Reading the interface between a minibinder and a phospholipase A2

The starting design is a 76-residue minibinder with three helices, which lays mainly its first and third helices against basic phospholipase A2 PA-9C-like isoform X1 from Ptychodera flava.

Target sequence: MAFRTVARHKVLGLLFGLCFLTTHCFAEEDNTELEDEVSEETVGAQNLLQFGGMILCTTRRNPLDYNNYGCYCGKGGSGRAVDGVDRCCETHDRCYSNAIKNHGCPSWYVYVASYNAVCTRCLPLWSYGFHHRRKCKHAVCQCDSEAAKCFARNTYNRSYKGYDKKKNC

Starting binder sequence: MEELFRLYQENDINFKKLTRAFKRKDAAKAQKYYDKIIAILKEIAAKYGHDESSRALMAGIMEVMTEKVNKKMAKL

Predicted starting complex, target first:
Amino acid sequence: MAFRTVARHKVLGLLFGLCFLTTHCFAEEDNTELEDEVSEETVGAQNLLQFGGMILCTTRRNPLDYNNYGCYCGKGGSGRAVDGVDRCCETHDRCYSNAIKNHGCPSWYVYVASYNAVCTRCLPLWSYGFHHRRKCKHAVCQCDSEAAKCFARNTYNRSYKGYDKKKNC
Amino acid sequence: MEELFRLYQENDINFKKLTRAFKRKDAAKAQKYYDKIIAILKEIAAKYGHDESSRALMAGIMEVMTEKVNKKMAKL
């Protein structure tokens, strides 16, 4: 229970909040490896802005509306999803976990990886050349793309913005 | 949302120019485009950050970016 909850909170923090409000996103087993790979990215956190751009492109809604929503969007990640938007976030969390497990993503890298996309269209794997993280970058892009399209298909309910996750999740 | 879309598009361009400036080791242009990026993120936070968690997220993004850009600038 506690281990899985902590791991889920680290992943969920990437949905606009927890990654930048905790040291867990930059907690590392090897400072040299983290610093080298983050310095390869132009600036840290660029993928969060790219995800915001996907959301804006598909939904025409302020991407910040999807931060701190329901049980799974933003900080937190437990309980029963409250609606379709919240299920998009739960699925997005699992998608990131899958990228870590199966697509060569270090757990911290899903929060800082930049990728190649136009709106929600992820460019092919070959667009990364022989980048050693190309499979990871592409997988993160696909996760963000699917979440953005999922948001567009689901009704946004303002009553779930700022949801009390401690009481209701 | 037309204005927010234009702000995002402008920053996409600014990020590309910032990347180019770092590759060319052009500190003056790197600072210029970084300042433009931050100005736009501050405008987004001010106009579209309607709750404390959203404003905190935007502030955190800018803080992480500033730290990384300062480290890269120091190496130019």

The binder covers a target helix bearing Leu49 and Leu56 and reaches the loops on either side, one around Val43 and the other around Asn62 and Leu64. All structures here are modeled, and every statement about binding is a prediction drawn from them, not a measurement.

What happens when F5W puts a larger ring on binder helix 1? Predicted affinity stays about the same. Phe5 rests against target Leu56, and tryptophan keeps that contact while also reaching Cys57. The added bulk brings no evident benefit, so the starting design stays.

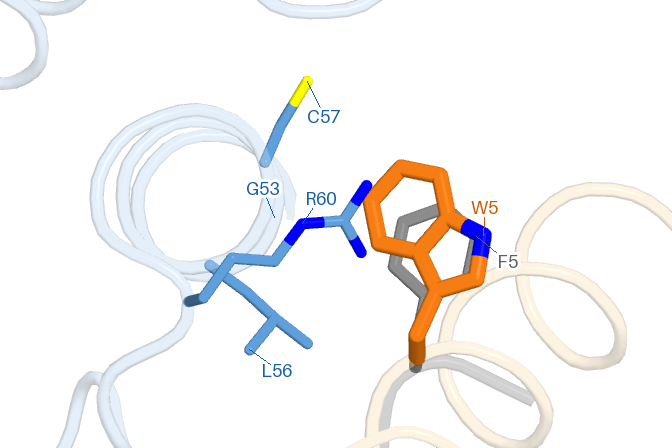
F5W, with the old side chain in gray, the new one in orange and target Gly53, Leu56, Cys57 and Arg60 in blue. Only one of the repeated predictions is pictured each time, with dashes for its possible hydrogen bonds; some don't hold up in repeat predictions, and the text doesn't count them.

How does T19K, farther along helix 1, fare? It is expected to enhance affinity. Thr19 hydrogen bonds to target Thr42, whereas lysine lies against that residue. A long, positive side chain may suit this region, which neighbors the target's acidic Glu40 and Glu41. This mutant becomes the best design so far.

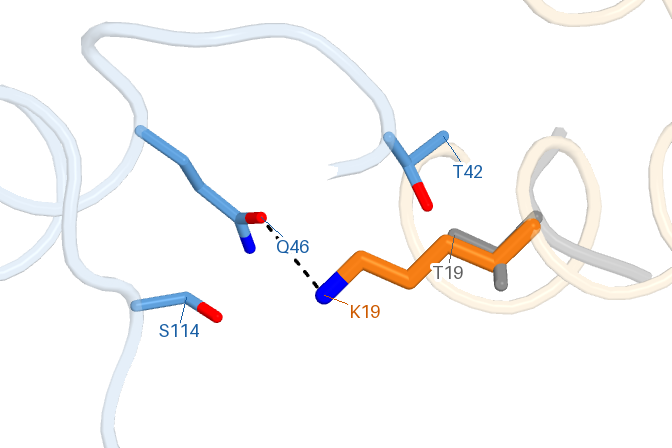
T19K beside target Thr42, Gln46 and Ser114.

With Lys19 in place, what do V64S and K68S do on helix 3? Together they are expected to enhance affinity, and both are carried forward. Val64 only grazes the target, while Ser64 hydrogen bonds to the backbone of target Ala45. Lys68 bonds to target Val38 and Ser39; Ser68 bonds instead to the backbone of Thr42 and Gly44, still touching Val43. Binder Lys72 also gains a bond to target Thr42, although binder Ser54 and Val69 each give up a contact. Small hydroxyl groups plausibly fit the loop's exposed backbone, but neither mutation can be credited alone.

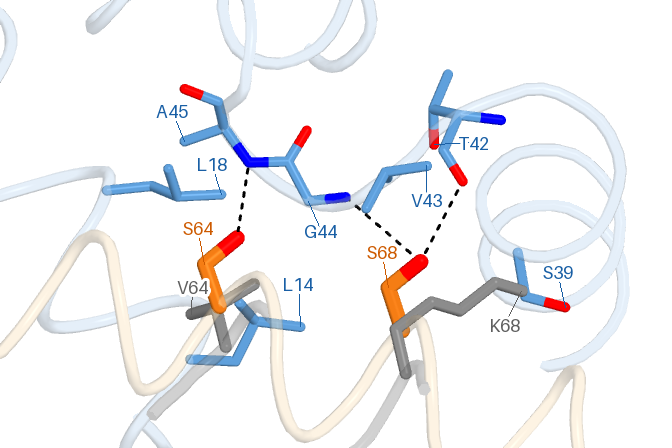
V64S and K68S with nearby target residues, including Ser39, Thr42, Val43, Gly44 and Ala45.

Does it matter if F5T replaces the helix 1 ring with a small polar side chain? Little change in affinity is expected. Phe5 here touches target Leu56 and Cys57, and threonine only brushes Leu56. Binder Ser54 gains a hydrogen bond to target Lys161. The ring appears dispensable, but the mutation offers no advantage and is left behind.

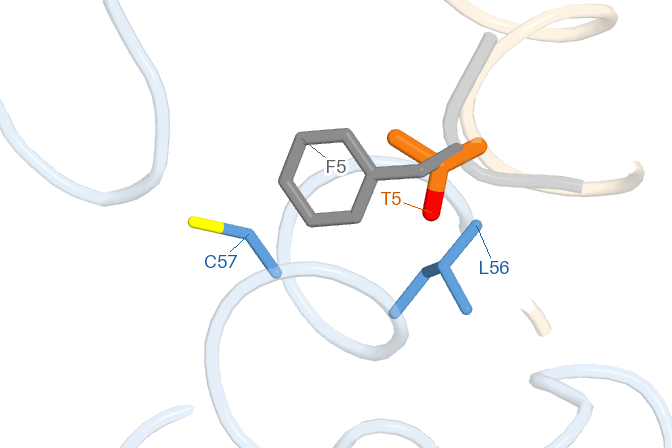
F5T next to target Leu56 and Cys57.

What about S53Q and S54F, at the start of helix 3? The pair is expected to reduce affinity sharply and is dropped. Ser53 makes a backbone hydrogen bond to target Asn67 and touches Asn68, while Ser54 sits against target Leu64. The mutant cannot be placed reliably on the target, so its contacts are unknown. Crowding by larger side chains is a reasonable guess, with either mutation possibly responsible.

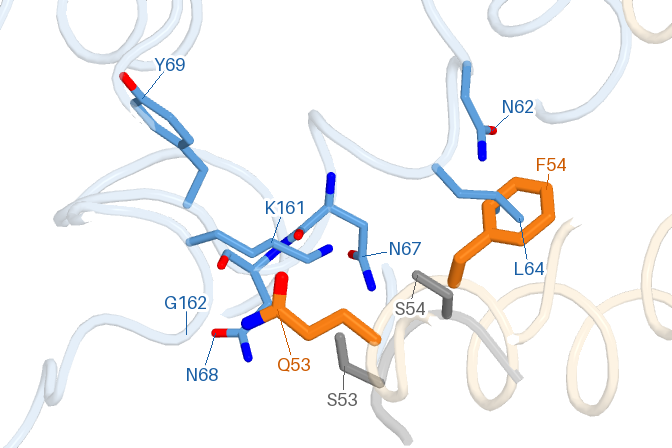
S53Q and S54F laid onto the earlier design's pose, near target Leu64, Asn67, Asn68 and Lys161.

How does the design respond to M65I in the middle of helix 3? Enhanced affinity is expected, making this the best design so far. Met65 leans on target Val43, whereas isoleucine lightly touches Val43, Gly44, Ala45 and Leu49. Such faint contacts do not explain the gain by themselves, though a shorter, less flexible side chain may leave the target loop room to settle.

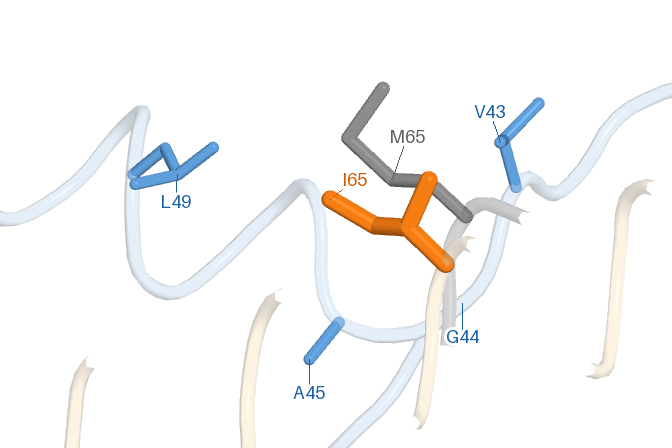
M65I among target Val43, Gly44, Ala45 and Leu49.

What follows from combining L4K on helix 1 with E67P on helix 3? This mutant is expected to reduce affinity and is set aside. Lys4 keeps leucine's contact with target Leu56 and adds Asn62, but binder Met1 loses its hold on target Leu56, Arg61 and Asn62. Neither Glu67 nor Pro67 steadily contacts the target. Proline could distort helix 3, or lysine could disturb the binder's N-terminus, and the two effects are not separated.

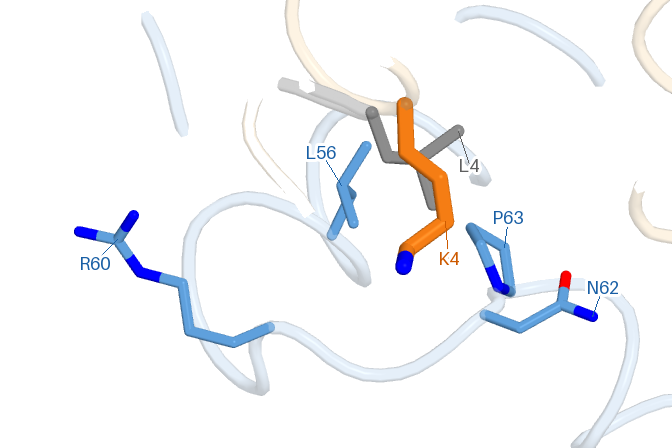
L4K near target Leu56, Arg60, Asn62 and Pro63.

Where do E2K on helix 1 and L41A on helix 2 leave the design? Its expected affinity is essentially unchanged, and neither mutation is kept. Binder position 2 has no lasting target contact with either charge. Leu41 touches target Leu49, which alanine no longer reaches, while binder Ser54 gains a bond to the backbone of target Leu64. The leucine contact seems expendable, at least in this pairing.

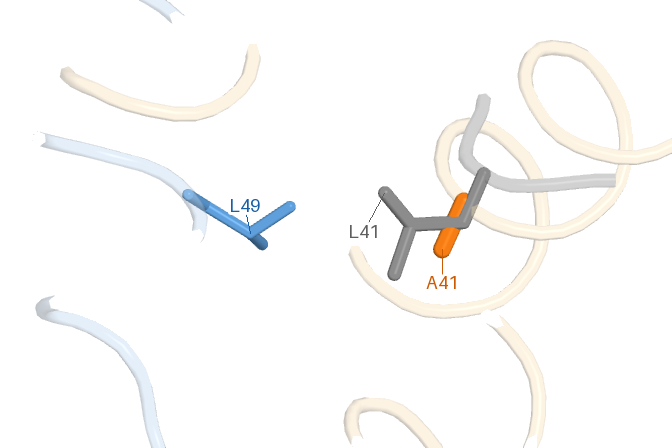
L41A and target Leu49.

Would F5K, bringing a charge to helix 1, make a difference? Modeled affinity holds roughly steady, and Phe5 stays. Lysine only skims target Leu56, where the ring sits firmly, and binder Ser53 gains a hydrogen bond to target Asn67. With tryptophan, threonine and lysine all tolerated, this position appears to contribute little.

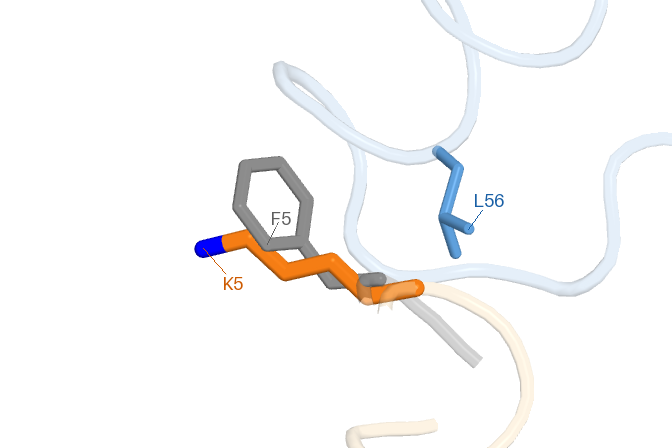
F5K alongside target Leu56.

What if I65F places an aromatic ring in the middle of helix 3? The mutation is expected to reduce affinity, so Ile65 remains. Isoleucine's light touches on target Val43, Gly44, Ala45 and Leu49 give way to packing against Val43 alone. Among other changes, binder Tyr8 loses target Leu49, and binder Lys19 loses a hydrogen bond to target Ser114. Methionine and phenylalanine both press on Val43 and both trail isoleucine, suggesting that a compact shape fits better.

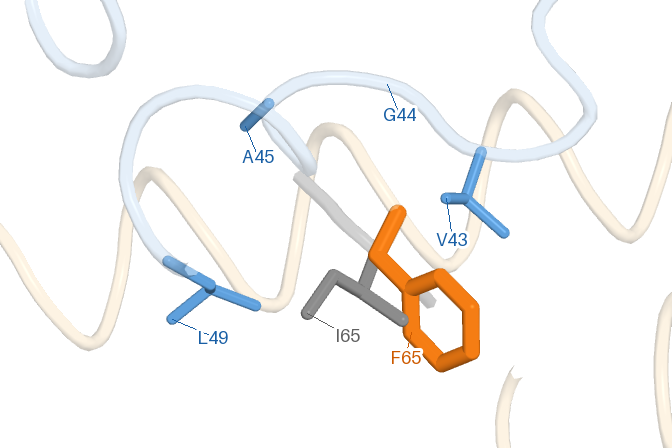
I65F with target Val43, Gly44, Ala45 and Leu49.

How do two helix 2 mutations, L41Y and Y48F, work out? A large reduction in affinity is expected, and both are discarded. Tyr41 still meets target Leu49, but binder Ile61 loses its contact there. Phe48 retains the backbone hydrogen bond to target Asn62 without tyrosine's packing against it. A bulky Tyr41 may displace Ile61, although removing the hydroxyl at position 48 could also contribute.

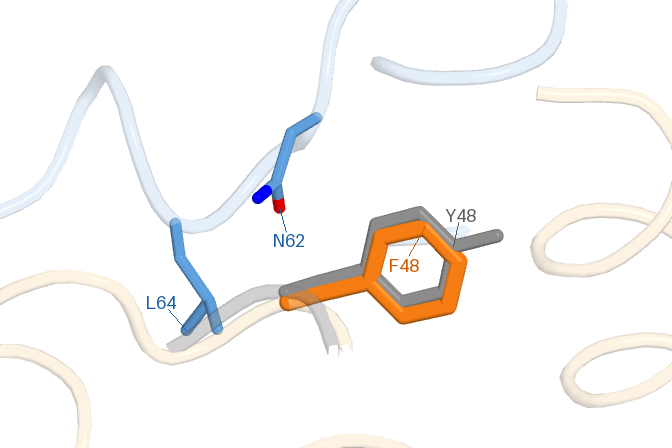
Y48F beside target Asn62 and Leu64.

What is the effect of F15Y on helix 1 together with D51Q in the loop before helix 3? They are expected to reduce affinity greatly and are not retained. Like phenylalanine, Tyr15 contacts target Val43, Gln46 and Leu49. Gln51 touches and hydrogen bonds to target Lys161, but cannot form the salt bridge that Asp51 makes. The cost may come from losing that charge pair, from bringing a hydroxyl into a largely nonpolar patch, or from both.

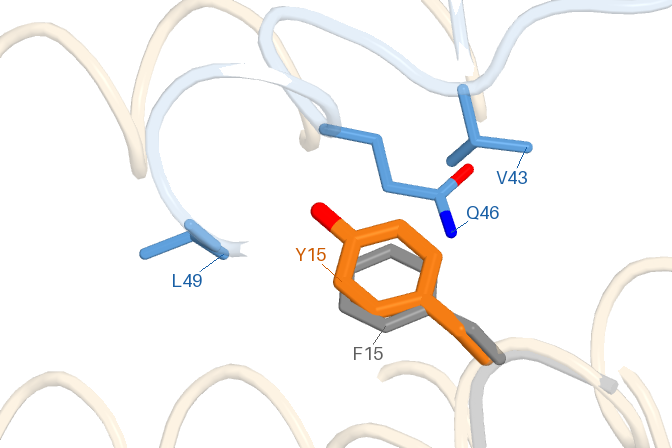
F15Y against target Val43, Gln46 and Leu49.

Does shortening an acidic side chain on helix 3 with E67D change anything? Affinity is expected to be much as before, so Glu67 stays. Neither residue engages the target consistently. Binder Ser68 loses its bond to the backbone of target Thr42, apparently at little cost.

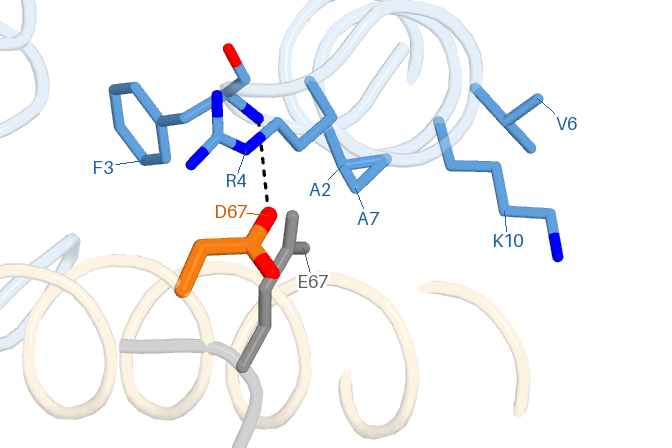
E67D with target Ala2, Phe3, Arg4, Val6, Ala7 and Lys10.

And how does I61R on helix 3 compare? It is expected to reduce affinity substantially, and Ile61 is retained. Isoleucine nestles against target Leu48 and Leu49, while arginine contacts Ala45 and Leu48 and lets go of Leu49. The likely problem is that a charged group replaces a nonpolar one on a hydrophobic surface, where it is poorly compensated for shedding water.

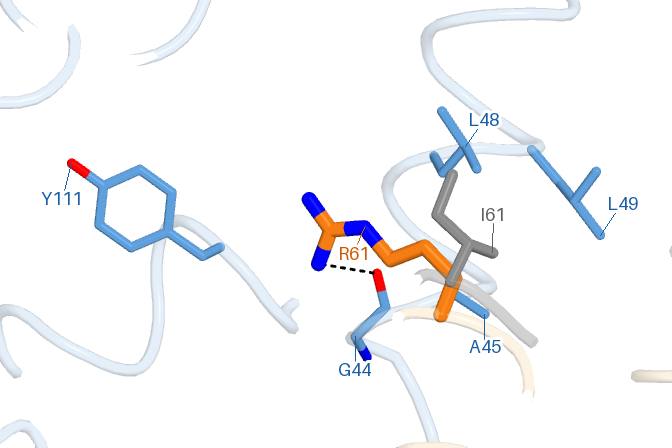
I61R near target Gly44, Ala45, Leu48, Leu49 and Tyr111.

What does G49A do in the loop after helix 2? It leaves predicted affinity about level and is not adopted. Glycine and alanine both make only glancing contact with target Leu64, so the methyl group seems to find little to do. Binder Ser53 gains a hydrogen bond to target Asn67 without evident benefit.

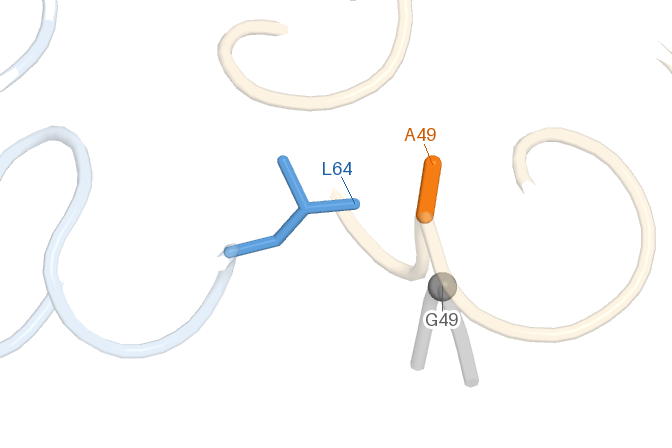
G49A next to target Leu64.

How does L41Y on helix 2 behave when paired with S68T on helix 3? The combination is expected to reduce affinity steeply and is rejected. Tyr41 scarcely reaches target Leu49, and binder Ile61 again loses that residue. Thr68 still touches target Val43 but lacks serine's bonds to the Thr42 and Gly44 backbone, and binder Ser64 loses its bond to target Ala45. Both mutants containing Tyr41 fare badly, which casts suspicion on it, though the lost hydrogen bonds may matter too.

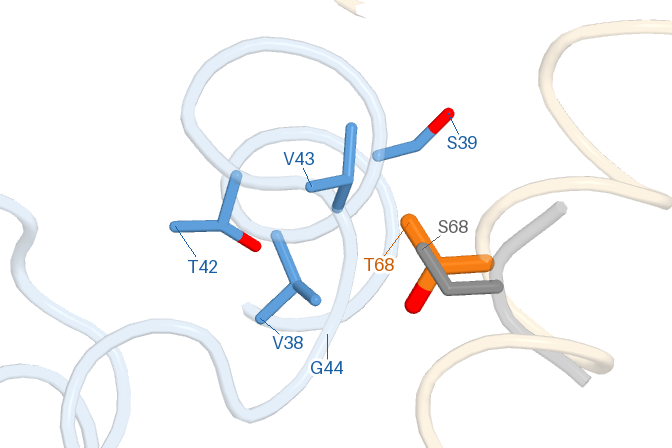
S68T beside target Val38, Ser39, Thr42, Val43 and Gly44.

What comes of K72L, toward the end of helix 3? No appreciable shift in affinity is expected, and Lys72 stays. Lysine hydrogen bonds to the backbone of target Ser39, Glu40 and Thr42, while leucine simply rests against Ser39. Binder Ser68 also loses its bond to target Thr42. The contacts do not explain this tolerance, though exposed hydrogen bonds often add little because water can replace them.

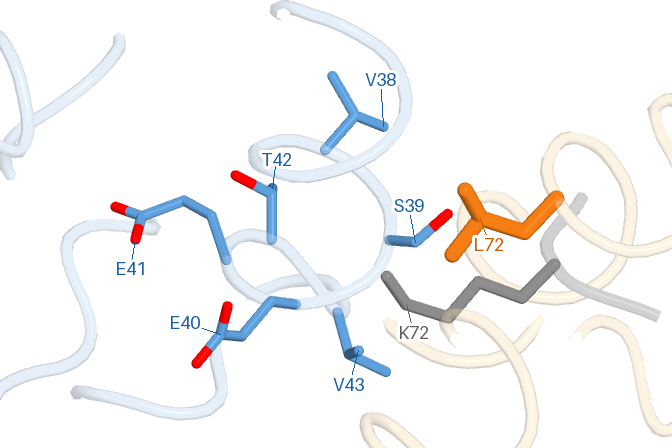
K72L along the target stretch from Val38 to Val43.

How does L41R on helix 2 fare by itself? Reduced affinity is expected, so Leu41 remains. Arginine preserves the contact with target Leu49 and adds hydrogen bonds to Gln46 and the Gly44 backbone. However, the binder shifts: its Asn11 and Asp12 bond to target Gln46, while its Phe15 leaves target Leu49 and its Lys19 leaves target Val43. The new polar contacts apparently fail to repay the disturbed packing.

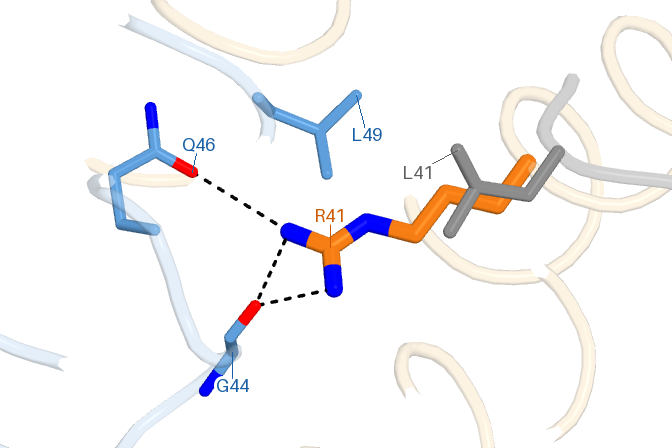
L41R with target Gly44, Gln46 and Leu49.

The best design overall carries T19K, V64S, M65I and K68S, which together are expected to enhance affinity greatly over the start.

Its sequence is: MEELFRLYQENDINFKKLKRAFKRKDAAKAQKYYDKIIAILKEIAAKYGHDESSRALMAGIMESITESVNKKMAKL

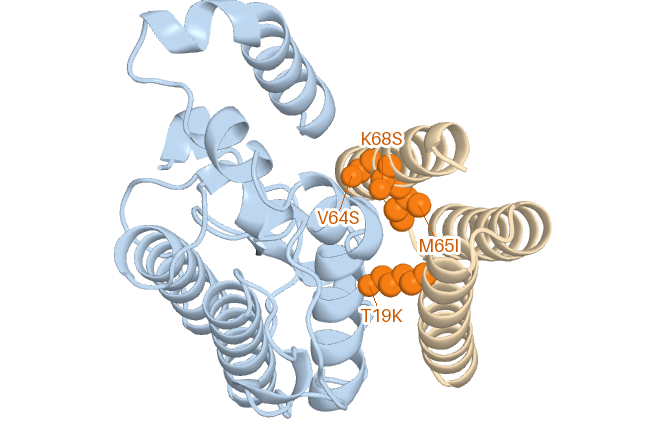
The whole final complex, with the target in pale blue, the binder in pale orange and the side chains that differ from the start as orange spheres.

The predictions favor a nonpolar center over target Val43, Leu48 and Leu49, supplied by binder Phe15, Ile61 and a compact Ile65, with the most direct evidence for the two isoleucines. Beside it they favor the serine pair at binder positions 64 and 68, bonding to the target's loop backbone, and lysine at 19, which in the final model forms a salt bridge with target Glu41 and hydrogen bonds to Gln46 and Ser114. At the other edge, they support keeping binder Tyr48 against target Asn62, an acidic residue at 51 opposite target Lys161, and small residues at 53 and 54, although that evidence comes from paired mutations.

Binder positions 5, 49 and 72 tolerate the substitutions tried. The predictions disfavor arginine at 61 or 41 and phenylalanine at 65, and, with less certainty about individual blame, tyrosine at 41 or 15, threonine at 68, lysine at 4 and proline within helix 3. Above all, they favor preserving the fit around target Leu49, even when a larger or charged side chain offers extra contacts.